Tuning an antibody against outer membrane protein P6

The target is bacterial outer membrane protein P6: MSERYGPTLAVQPSRPSAYILYFETGGNVLTAESTVALKALRTEIAERPASEVLVIGHTDRVGSVDGNDKLSLKRAELIRGVLIESGVDAGKLETIGRGERDPLVPTADEVDEPRNRRVEINVR

The starting antibody Fv, with its heavy chain (HC) and light chain (LC) each numbered sequentially: VH: EVQLVESGGGLVQPGGSLRLSCAASGFDLEYRSIHWVRQAPGKGLEWVASILSLLDYTSYADSVKGRFTISADTSKNTAYLQMNSLRAEDTAVYYCARLGEYDPDEEDTPGYLAYWGQGTLVTVSS VL: DIQMTQSPSSLSASVGDRVTITCRASQSISNYLAWYQQKPGKAPKLLIYSTSTLQSGVPSRFSGSRSGTDFTLTISSLQPEDFATYYCQQSYSYRFTFGQGTKVEIK

Modelled complex:
């Protein structure tokens, strides 16, 4: 059982990595699963000192477009701040807010969609 | 308003234990690191330990590693410093502190302690 | 760890004097240097961060500068409330280290 996963875990990480962190409705509170993903991200950054990190915030369509533009950037900035406080050089981190414009799951206006309340993180 | 209030200092014998508390308000302790800095009587400042609760990330000065444990209870917005095997040289005023605000347009990493508590005195004496 | 050597250890000055305090890092630390003021019985107070940026509410008579690994805190015209101990602190390494302090006393 564990031996089958060993070769998969040995796959080299020289290629870009991606993480998705999810948020509760209308706020900056990460889901519990996302906290685990963020710990894994921090470990990867420490193992790849030359890496660059792009943090992209998103929202669902609940609330105004303008409010969601601001919320998406705040989500990205929250993640950036956490990484800086853990010792990551701020110069490795770039943040972007996309509001509700790039849904993972398309919805009608004002539809609560947890899969769209997210931050996408690319490590290159 | 960001505020930090230390408590738990007192007189303890060498080899004893003491737990300090740092009660935070005005921000979510889970998402910001807390630092302990101490100052022995008539001496300068010494960084001791830090915790970033969200990531379970802790760090310690060599002088206290293995004897002190930093922790947090995020539901109470409070950090703790458990001090074991105390020595005379641990006698100090202990401050908790937090870094300043981030500017998203600033490229430099902030590393300055903008918020401080008023300190709690720990005296280790026979 | 990065050593911060601060000088002088003490100085005496009169109200109105220009005061200069120097802090030297044992290696390059870029601009990751802060200055603190501490009065007896009080917590340190942040004055300057990133070498030369004044913290909100700090009077403009305080300034900071850098030449290589030498950092300078200047008080252009010393006021009665400026008699205190001053510390530099490097944050290039998150194992923060402080200078030994400079006590500024009334002459």
């Amino acid at each position: 059982m564990s031996e089958r996963y060993g070769p998969t875990l040995a796959v080299q990480p020289s290629r870009p990595s991606a993480y998705i962190l999810y948020f509760e409705t209308g706020g900056n509170v990460l889901t519990a699963e996302s906290t685990v993903a963020l710990k894994a991200l921090r470990t990867e950054i420490a193992e790849r000192p030359a890496s660059e990190v792009l943090v992209i915030g998103h929202t669902d369509r609940v609330g105004s477009v303008d409010g969601n533009d601001k919320l998406s950037l705040k989500r990205a900035e929250l993640i950036r701040g956490v990484l800086i406080e853990s010792g990551v050089d701020a110069g490795k981190l770039e943040t972007i807010g996309r509001g509700e414009r790039d849904p993972l799951v398309p919805t009608a206006d004002e539809v609560d969609e947890p899969r769209n309340r997210r931050v996408e993180i690319n490590v290159r | 308003e960001v505020q930090l209030v230390e408590s738990g200092g007192g007189l303890v014998q060498p080899g004893g234990s003491l737990r300090l508390s740092c009660a935070a308000s005005g921000f979510d302790l889970e998402y910001r690191s807390i630092h302990w800095v101490r100052q022995a009587p008539g001496k300068g400042l010494e960084w001791v330990a830090s915790i970033l609760s969200l990531l379970d990330y802790t760090s310690y000065a060599d002088s206290v590693k293995g004897r002190f444990t930093i922790s947090a209870d995020t539901s109470k917005n409070t950090a703790y410093l458990q001090m074991n095997s105390l020595r005379a040289e641990d006698t100090a005023v202990y401050y908790c502190a937090r870094l300043g605000e981030y500017d998203p347009d600033e490229e430099d990493t902030p590393g300055y302690l903008a918020y401080w508590g008023q300190g709690t005195l720990v005296t280790v004496s026979s | 760890d990065i050593q911060m050597t601060q000088s002088p250890s003490s100085l005496s000055a009169s109200v109105g004097d220009r005061v200069t305090i120097t802090c030297r890092a044992s290696q390059s630390i870029s601009n990751y240097l802060a200055w603190y003021q501490q009065k007896p019985g009080k917590a340190p107070k942040l004055l300057i961060y990133s070498t030369s940026t004044l913290q909100s509410g700090v009077p403009s008579r305080f300034s900071g500068s850098r030449s290589g690994t030498d950092f300078t805190l200047t008080i252009s015209s010393l006021q009665p409330e400026d008699f205190a101990t001053y510390y530099c602190q490097q944050s290039y390494s998150y194992r923060f280290t402080f200078g030994q302090g400079t006590k500024v006393e009334i002459k």

None of these binders has been made or tested; all structures and binding effects are predictions.

The first trial is HC L54V/Y57F/P110I. In CDR-H2, L54 touches target T35 and V82, while Y57 lies against R42 and S86 and hydrogen-bonds to R42. P110, in CDR-H3, rests on target I84. The set is expected to raise affinity and becomes the parent sequence. V54 keeps V82, F57 packs as before without the hydrogen bond, and I110 stays on I84. HC Y31 gains packing against target L30 and V82, so the nonpolar fit may be better overall.

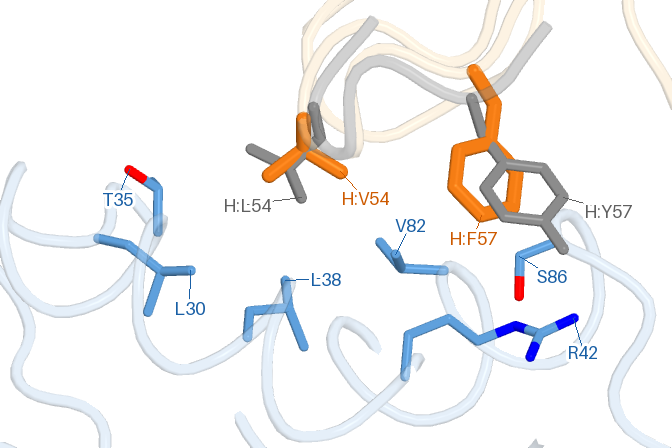
HC L54V/Y57F near target T35, R42 and V82, with old side chains gray, new ones orange and target residues blue. The close-ups each come from a single predicted structure, whose polar contacts are dashed; the text follows the consensus of the predictions, so the two can differ.

Next comes HC S33D/L55E/F57L. S33, in CDR-H1, hydrogen-bonds to target E85; L55, in CDR-H2, contacts L38, K39, R42 and V82; F57 covers R42 and S86. The predicted hold on the target is far looser. No reliable pose emerges, plausibly because D33 repels E85 and E55 brings charge onto a partly greasy patch.

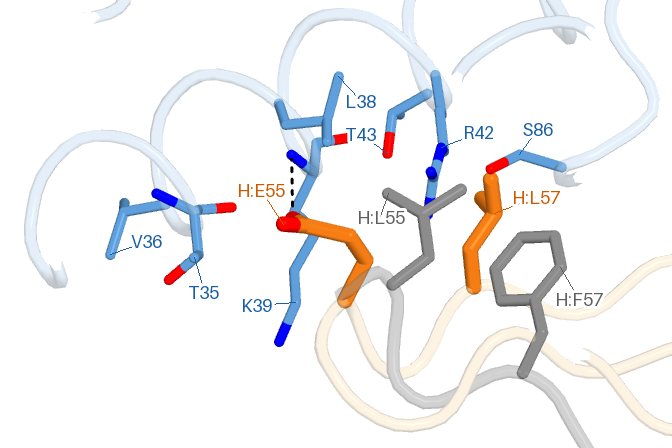
HC L55E/F57L beside target L38, K39, R42 and S86.

In HC R32K/F57L/Y102D, R32 of CDR-H1 starts in a salt bridge with target E85, F57 on R42 and S86, and Y102 of CDR-H3 just grazing R80. The substitutions make predicted binding weaker. K32 keeps the bridge, but L57 loses S86 and D102 sits near acidic E77. The antibody shifts, pulling HC Y31 off target L30 and L78, which may explain the loss.

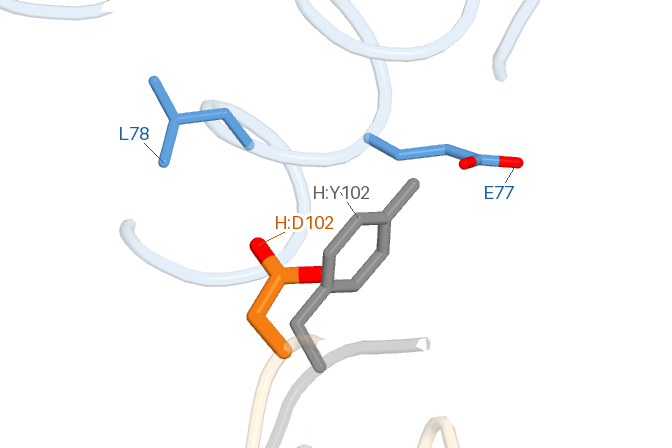
HC Y102D near target E77 and L78, with the parent overlaid on the new pose.

HC R32G/S33A with LC Y94F, in CDR-L3, changes residues that all touch target E85. In the model, this compromises affinity. G32 cannot form a salt bridge and A33 retains only the backbone hydrogen bond, while F94 packs on E85 and G87. HC R98 now pairs with E85, apparently without fully compensating.

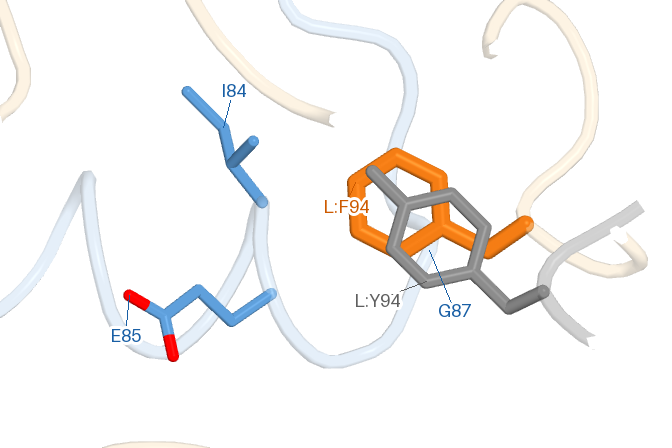
LC Y94F beside target I84, E85 and G87.

HC Y31F/V54I/I110L follows. Y31, in CDR-H1, hydrogen-bonds to the target L30 backbone and packs against L30, L78 and V82; V54 touches V82, and I110 touches I84. The combination is expected to lower affinity sharply. I54 adds L38, but F31, lacking the hydroxyl, lets go of L30, and L110 only skims I84. Shape seems to matter as well as hydrophobicity.

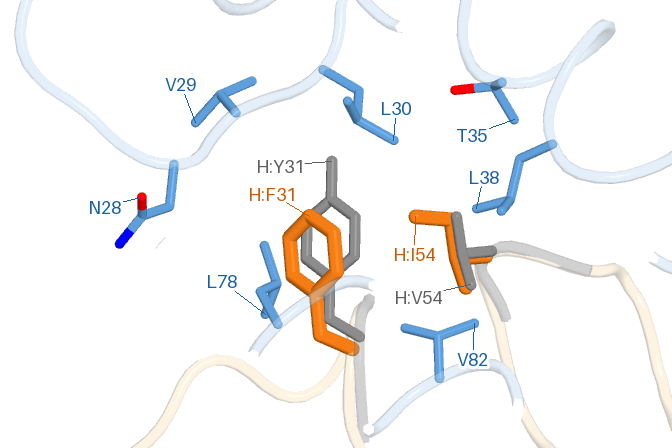
HC Y31F/V54I near target L30, L38, L78 and V82.

HC Y31Q/L52E/F57L alters that same tyrosine, the CDR-H2 leucine lying on target V82, E85 and S86, and the ring over R42 and S86. The modelled grip is much looser. Q31 barely reaches the target, E52 keeps only S86 and L57 only R42. The pose moves, breaking the salt bridge from HC D56 to target K39. Polar side chains probably suit the surface around V82 poorly.

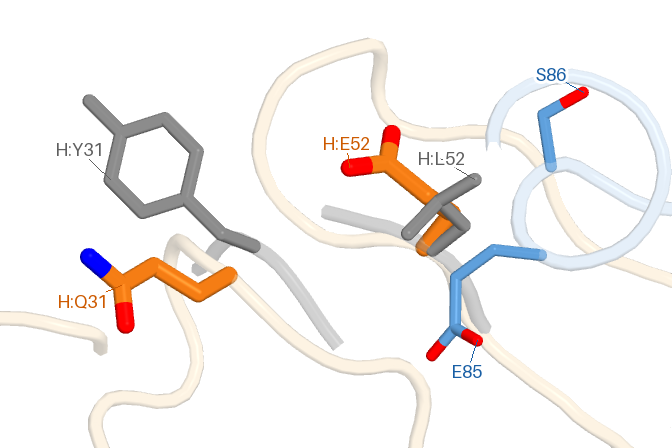
HC Y31Q/L52E near target E85 and S86, with the parent overlaid on the new pose.

HC S33H/Y102D with LC Y94R replaces the serine and LC tyrosine that meet target E85, plus the tyrosine brushing R80. This makes computed binding far weaker. The model cannot place the antibody with confidence; histidine may be too bulky for the serine's spot, though any of the substitutions could contribute.

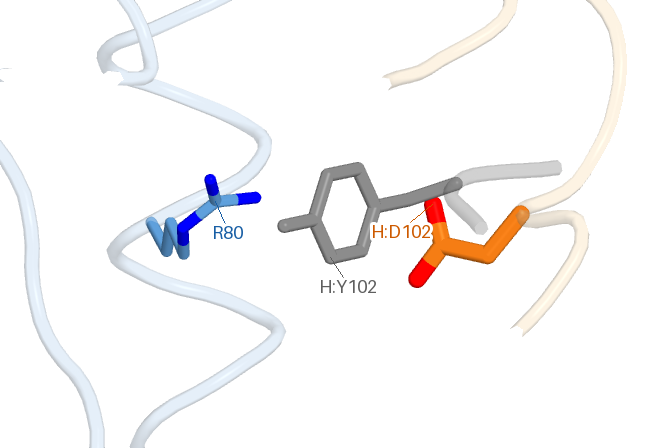
HC Y102D near target R80, with the variant overlaid on the parent's pose.

HC Y102H tests the ring at the edge of target R80 by itself. The substitution reduces predicted affinity. H102 settles on G81, but the antibody shifts and HC Y31 loses L78, V82 and its hydrogen bond to L30. Despite its light contact, Y102 may help orient the binder.

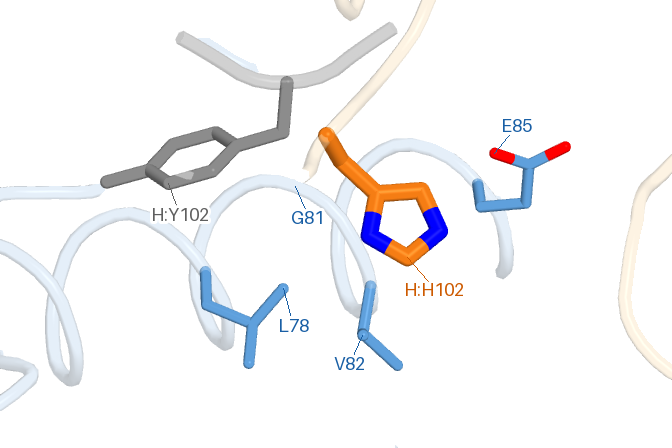
HC Y102H near target G81 and E85, with the parent overlaid on the new pose.

HC Y31F/R32Y/Y102R changes the residues facing target L30, E85 and R80, respectively. It is expected to lower affinity. F31 packs on V29, L30, L78 and V82 without a hydrogen bond, and Y32 hardly touches E85. R102 takes over the salt bridge to E85, perhaps softening the loss.

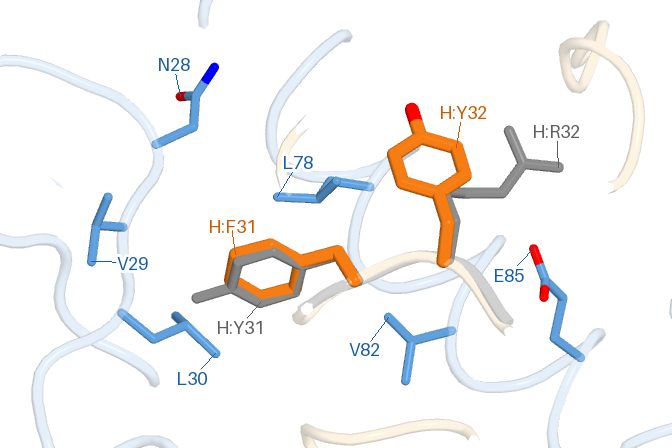
HC Y31F/R32Y near target L30, L78, V82 and E85.

HC L52N/L55W/Y102D swaps both CDR-H2 leucines that meet target V82, along with the tyrosine near R80. The predicted hold is far looser. No trustworthy pose remains to explain why, but asparagine gives up nonpolar surface and tryptophan may crowd the helix carrying L38 and R42.

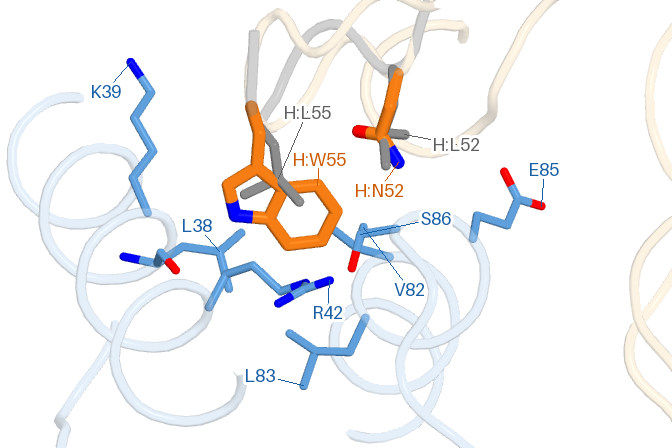
HC L52N/L55W near target L38, R42 and V82, with the variant overlaid on the parent's pose.

HC R32Y now appears alone, replacing the arginine paired with target E85. It makes modelled binding much weaker, leaving no dependable pose. The milder losses with G32 and Y32 earlier both came with another arginine reaching E85, suggesting that this glutamate needs a positive partner.

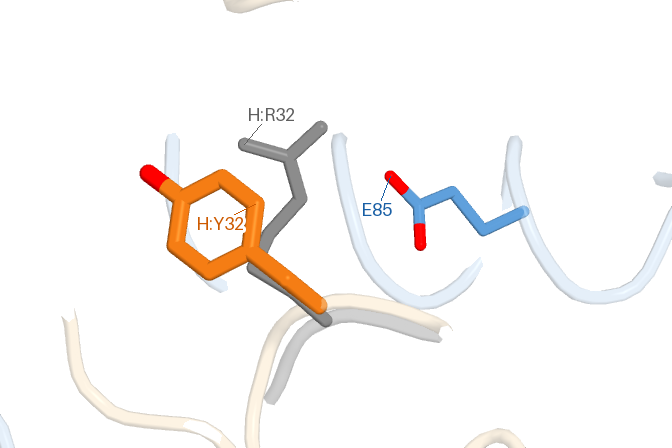
HC R32Y beside target E85, with the variant overlaid on the parent's pose.

In HC R32V/D56L/L99F, R32 and CDR-H2's D56 begin in salt bridges with target E85 and K39, and CDR-H3's L99 leans on E85. The substitutions severely compromise predicted affinity. The pose becomes uncertain, probably because nonpolar side chains cannot replace those charge pairs.

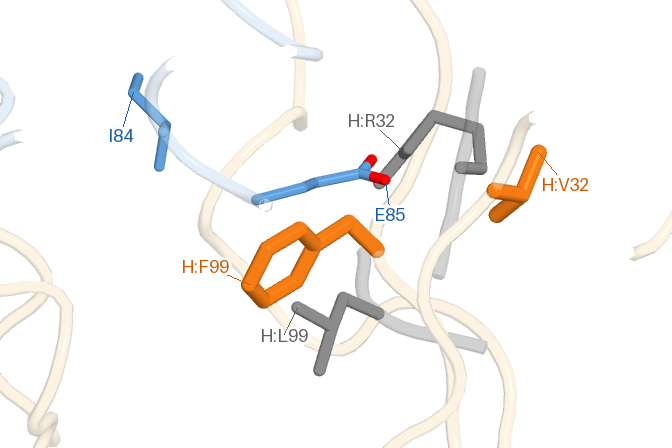
HC R32V/L99F near target I84 and E85.

HC Y31L/Y102D/I110Y revisits the residues against target L30, R80 and I84, respectively. It is expected to lower affinity greatly. In a shifted pose, Y110 covers L78, G81 and V82 and hydrogen-bonds to E85, D102 meets N28, and L31 scarcely touches L30. The new contacts seem a poor exchange for the original seating.

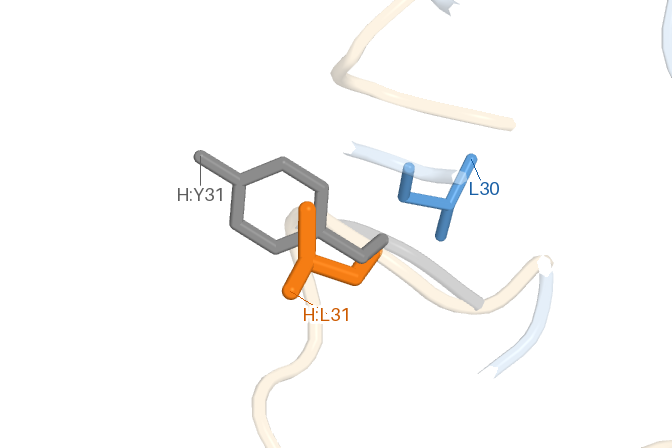
HC Y31L near target L30, with the parent overlaid on the new pose.

HC D103K reverses the charge of a CDR-H3 residue with no steady target contact. The predicted hold is tighter, and this becomes the parent sequence. K103 has no steady contact either, so contacts do not explain the gain. Longer-range attraction to acidic target residues such as E77 and E85 is one possibility.

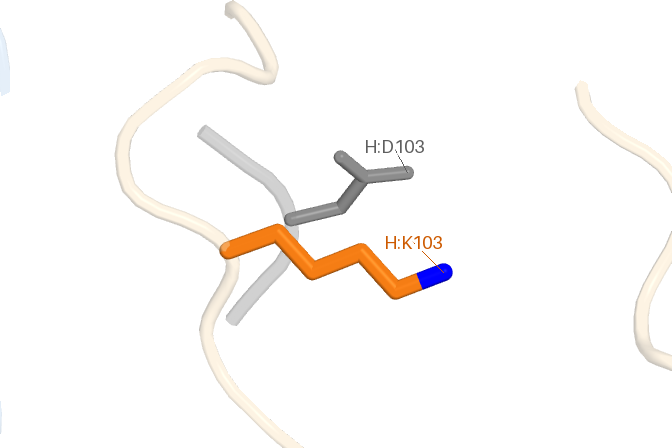
HC D103K, with no target residue close enough to draw.

Next is HC Y31L/R32V/V54L. Y31 spans target V29, L30, L78 and V82, R32 pairs with E85, and V54 now touches L38 and V82. The set makes predicted binding far weaker. No convincing pose is found, consistent with stripping CDR-H1 of both its aromatic ring and its charge.

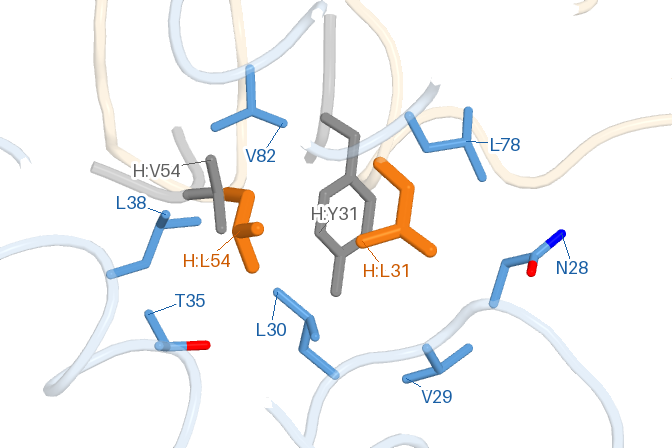
HC Y31L/V54L near target L30, L38, L78 and V82.

HC E107S comes with LC Y32R/Y94L. E107, in CDR-H3, has no lasting contact; Y32, in CDR-L1, brushes target D89; Y94 here packs on E85 and G87 and hydrogen-bonds to the I84 backbone. Together they boost predicted affinity and are carried forward. The new contacts are all faint: S107 with A90 and G91, R32 with D89, and L94 with E85 through G87. Added positive net charge may help, but no single substitution can be credited.

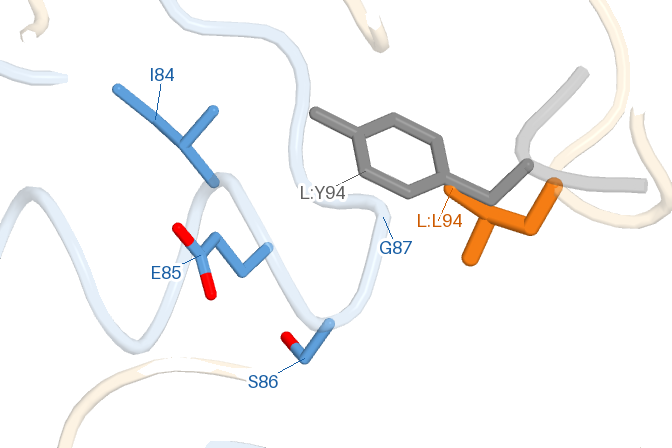
LC Y94L beside target I84, E85, S86 and G87.

That design is the best overall, predicted to bind far better than the start, with a confidently modelled interface. It carries HC L54V/Y57F/D103K/E107S/P110I and LC Y32R/Y94L: VH: EVQLVESGGGLVQPGGSLRLSCAASGFDLEYRSIHWVRQAPGKGLEWVASILSVLDFTSYADSVKGRFTISADTSKNTAYLQMNSLRAEDTAVYYCARLGEYKPDESDTIGYLAYWGQGTLVTVSS VL: DIQMTQSPSSLSASVGDRVTITCRASQSISNRLAWYQQKPGKAPKLLIYSTSTLQSGVPSRFSGSRSGTDFTLTISSLQPEDFATYYCQQSYSLRFTFGQGTKVEIK

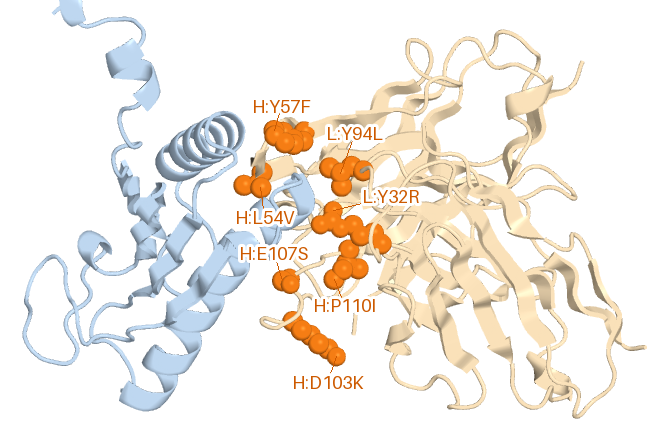
The final complex, with the target pale blue, the binder pale orange and substituted side chains as orange spheres.

Against this target, the predictions favor surrounding E85 with a positive HC R32, a small hydrogen-bonding S33, a nonpolar L99 and Y102, which hydrogen-bonds to it in the final model. They favor tyrosine at HC 31, reaching the target L30 backbone while covering L78 and V82. In CDR-H2, modest aliphatic side chains at 52, 54 and 55 suit the surface around target L38, V82 and S86, with an acid at 56 for K39 and an aromatic ring at 57 over R42.

At the rim, the predictions favor fewer acids in CDR-H3 and more positive charge. They argue against leaving target E85 without a positive partner, replacing HC Y31 or Y102, or putting polar or bulky residues in place of HC L52 and L55, though much of that evidence comes from combined substitutions.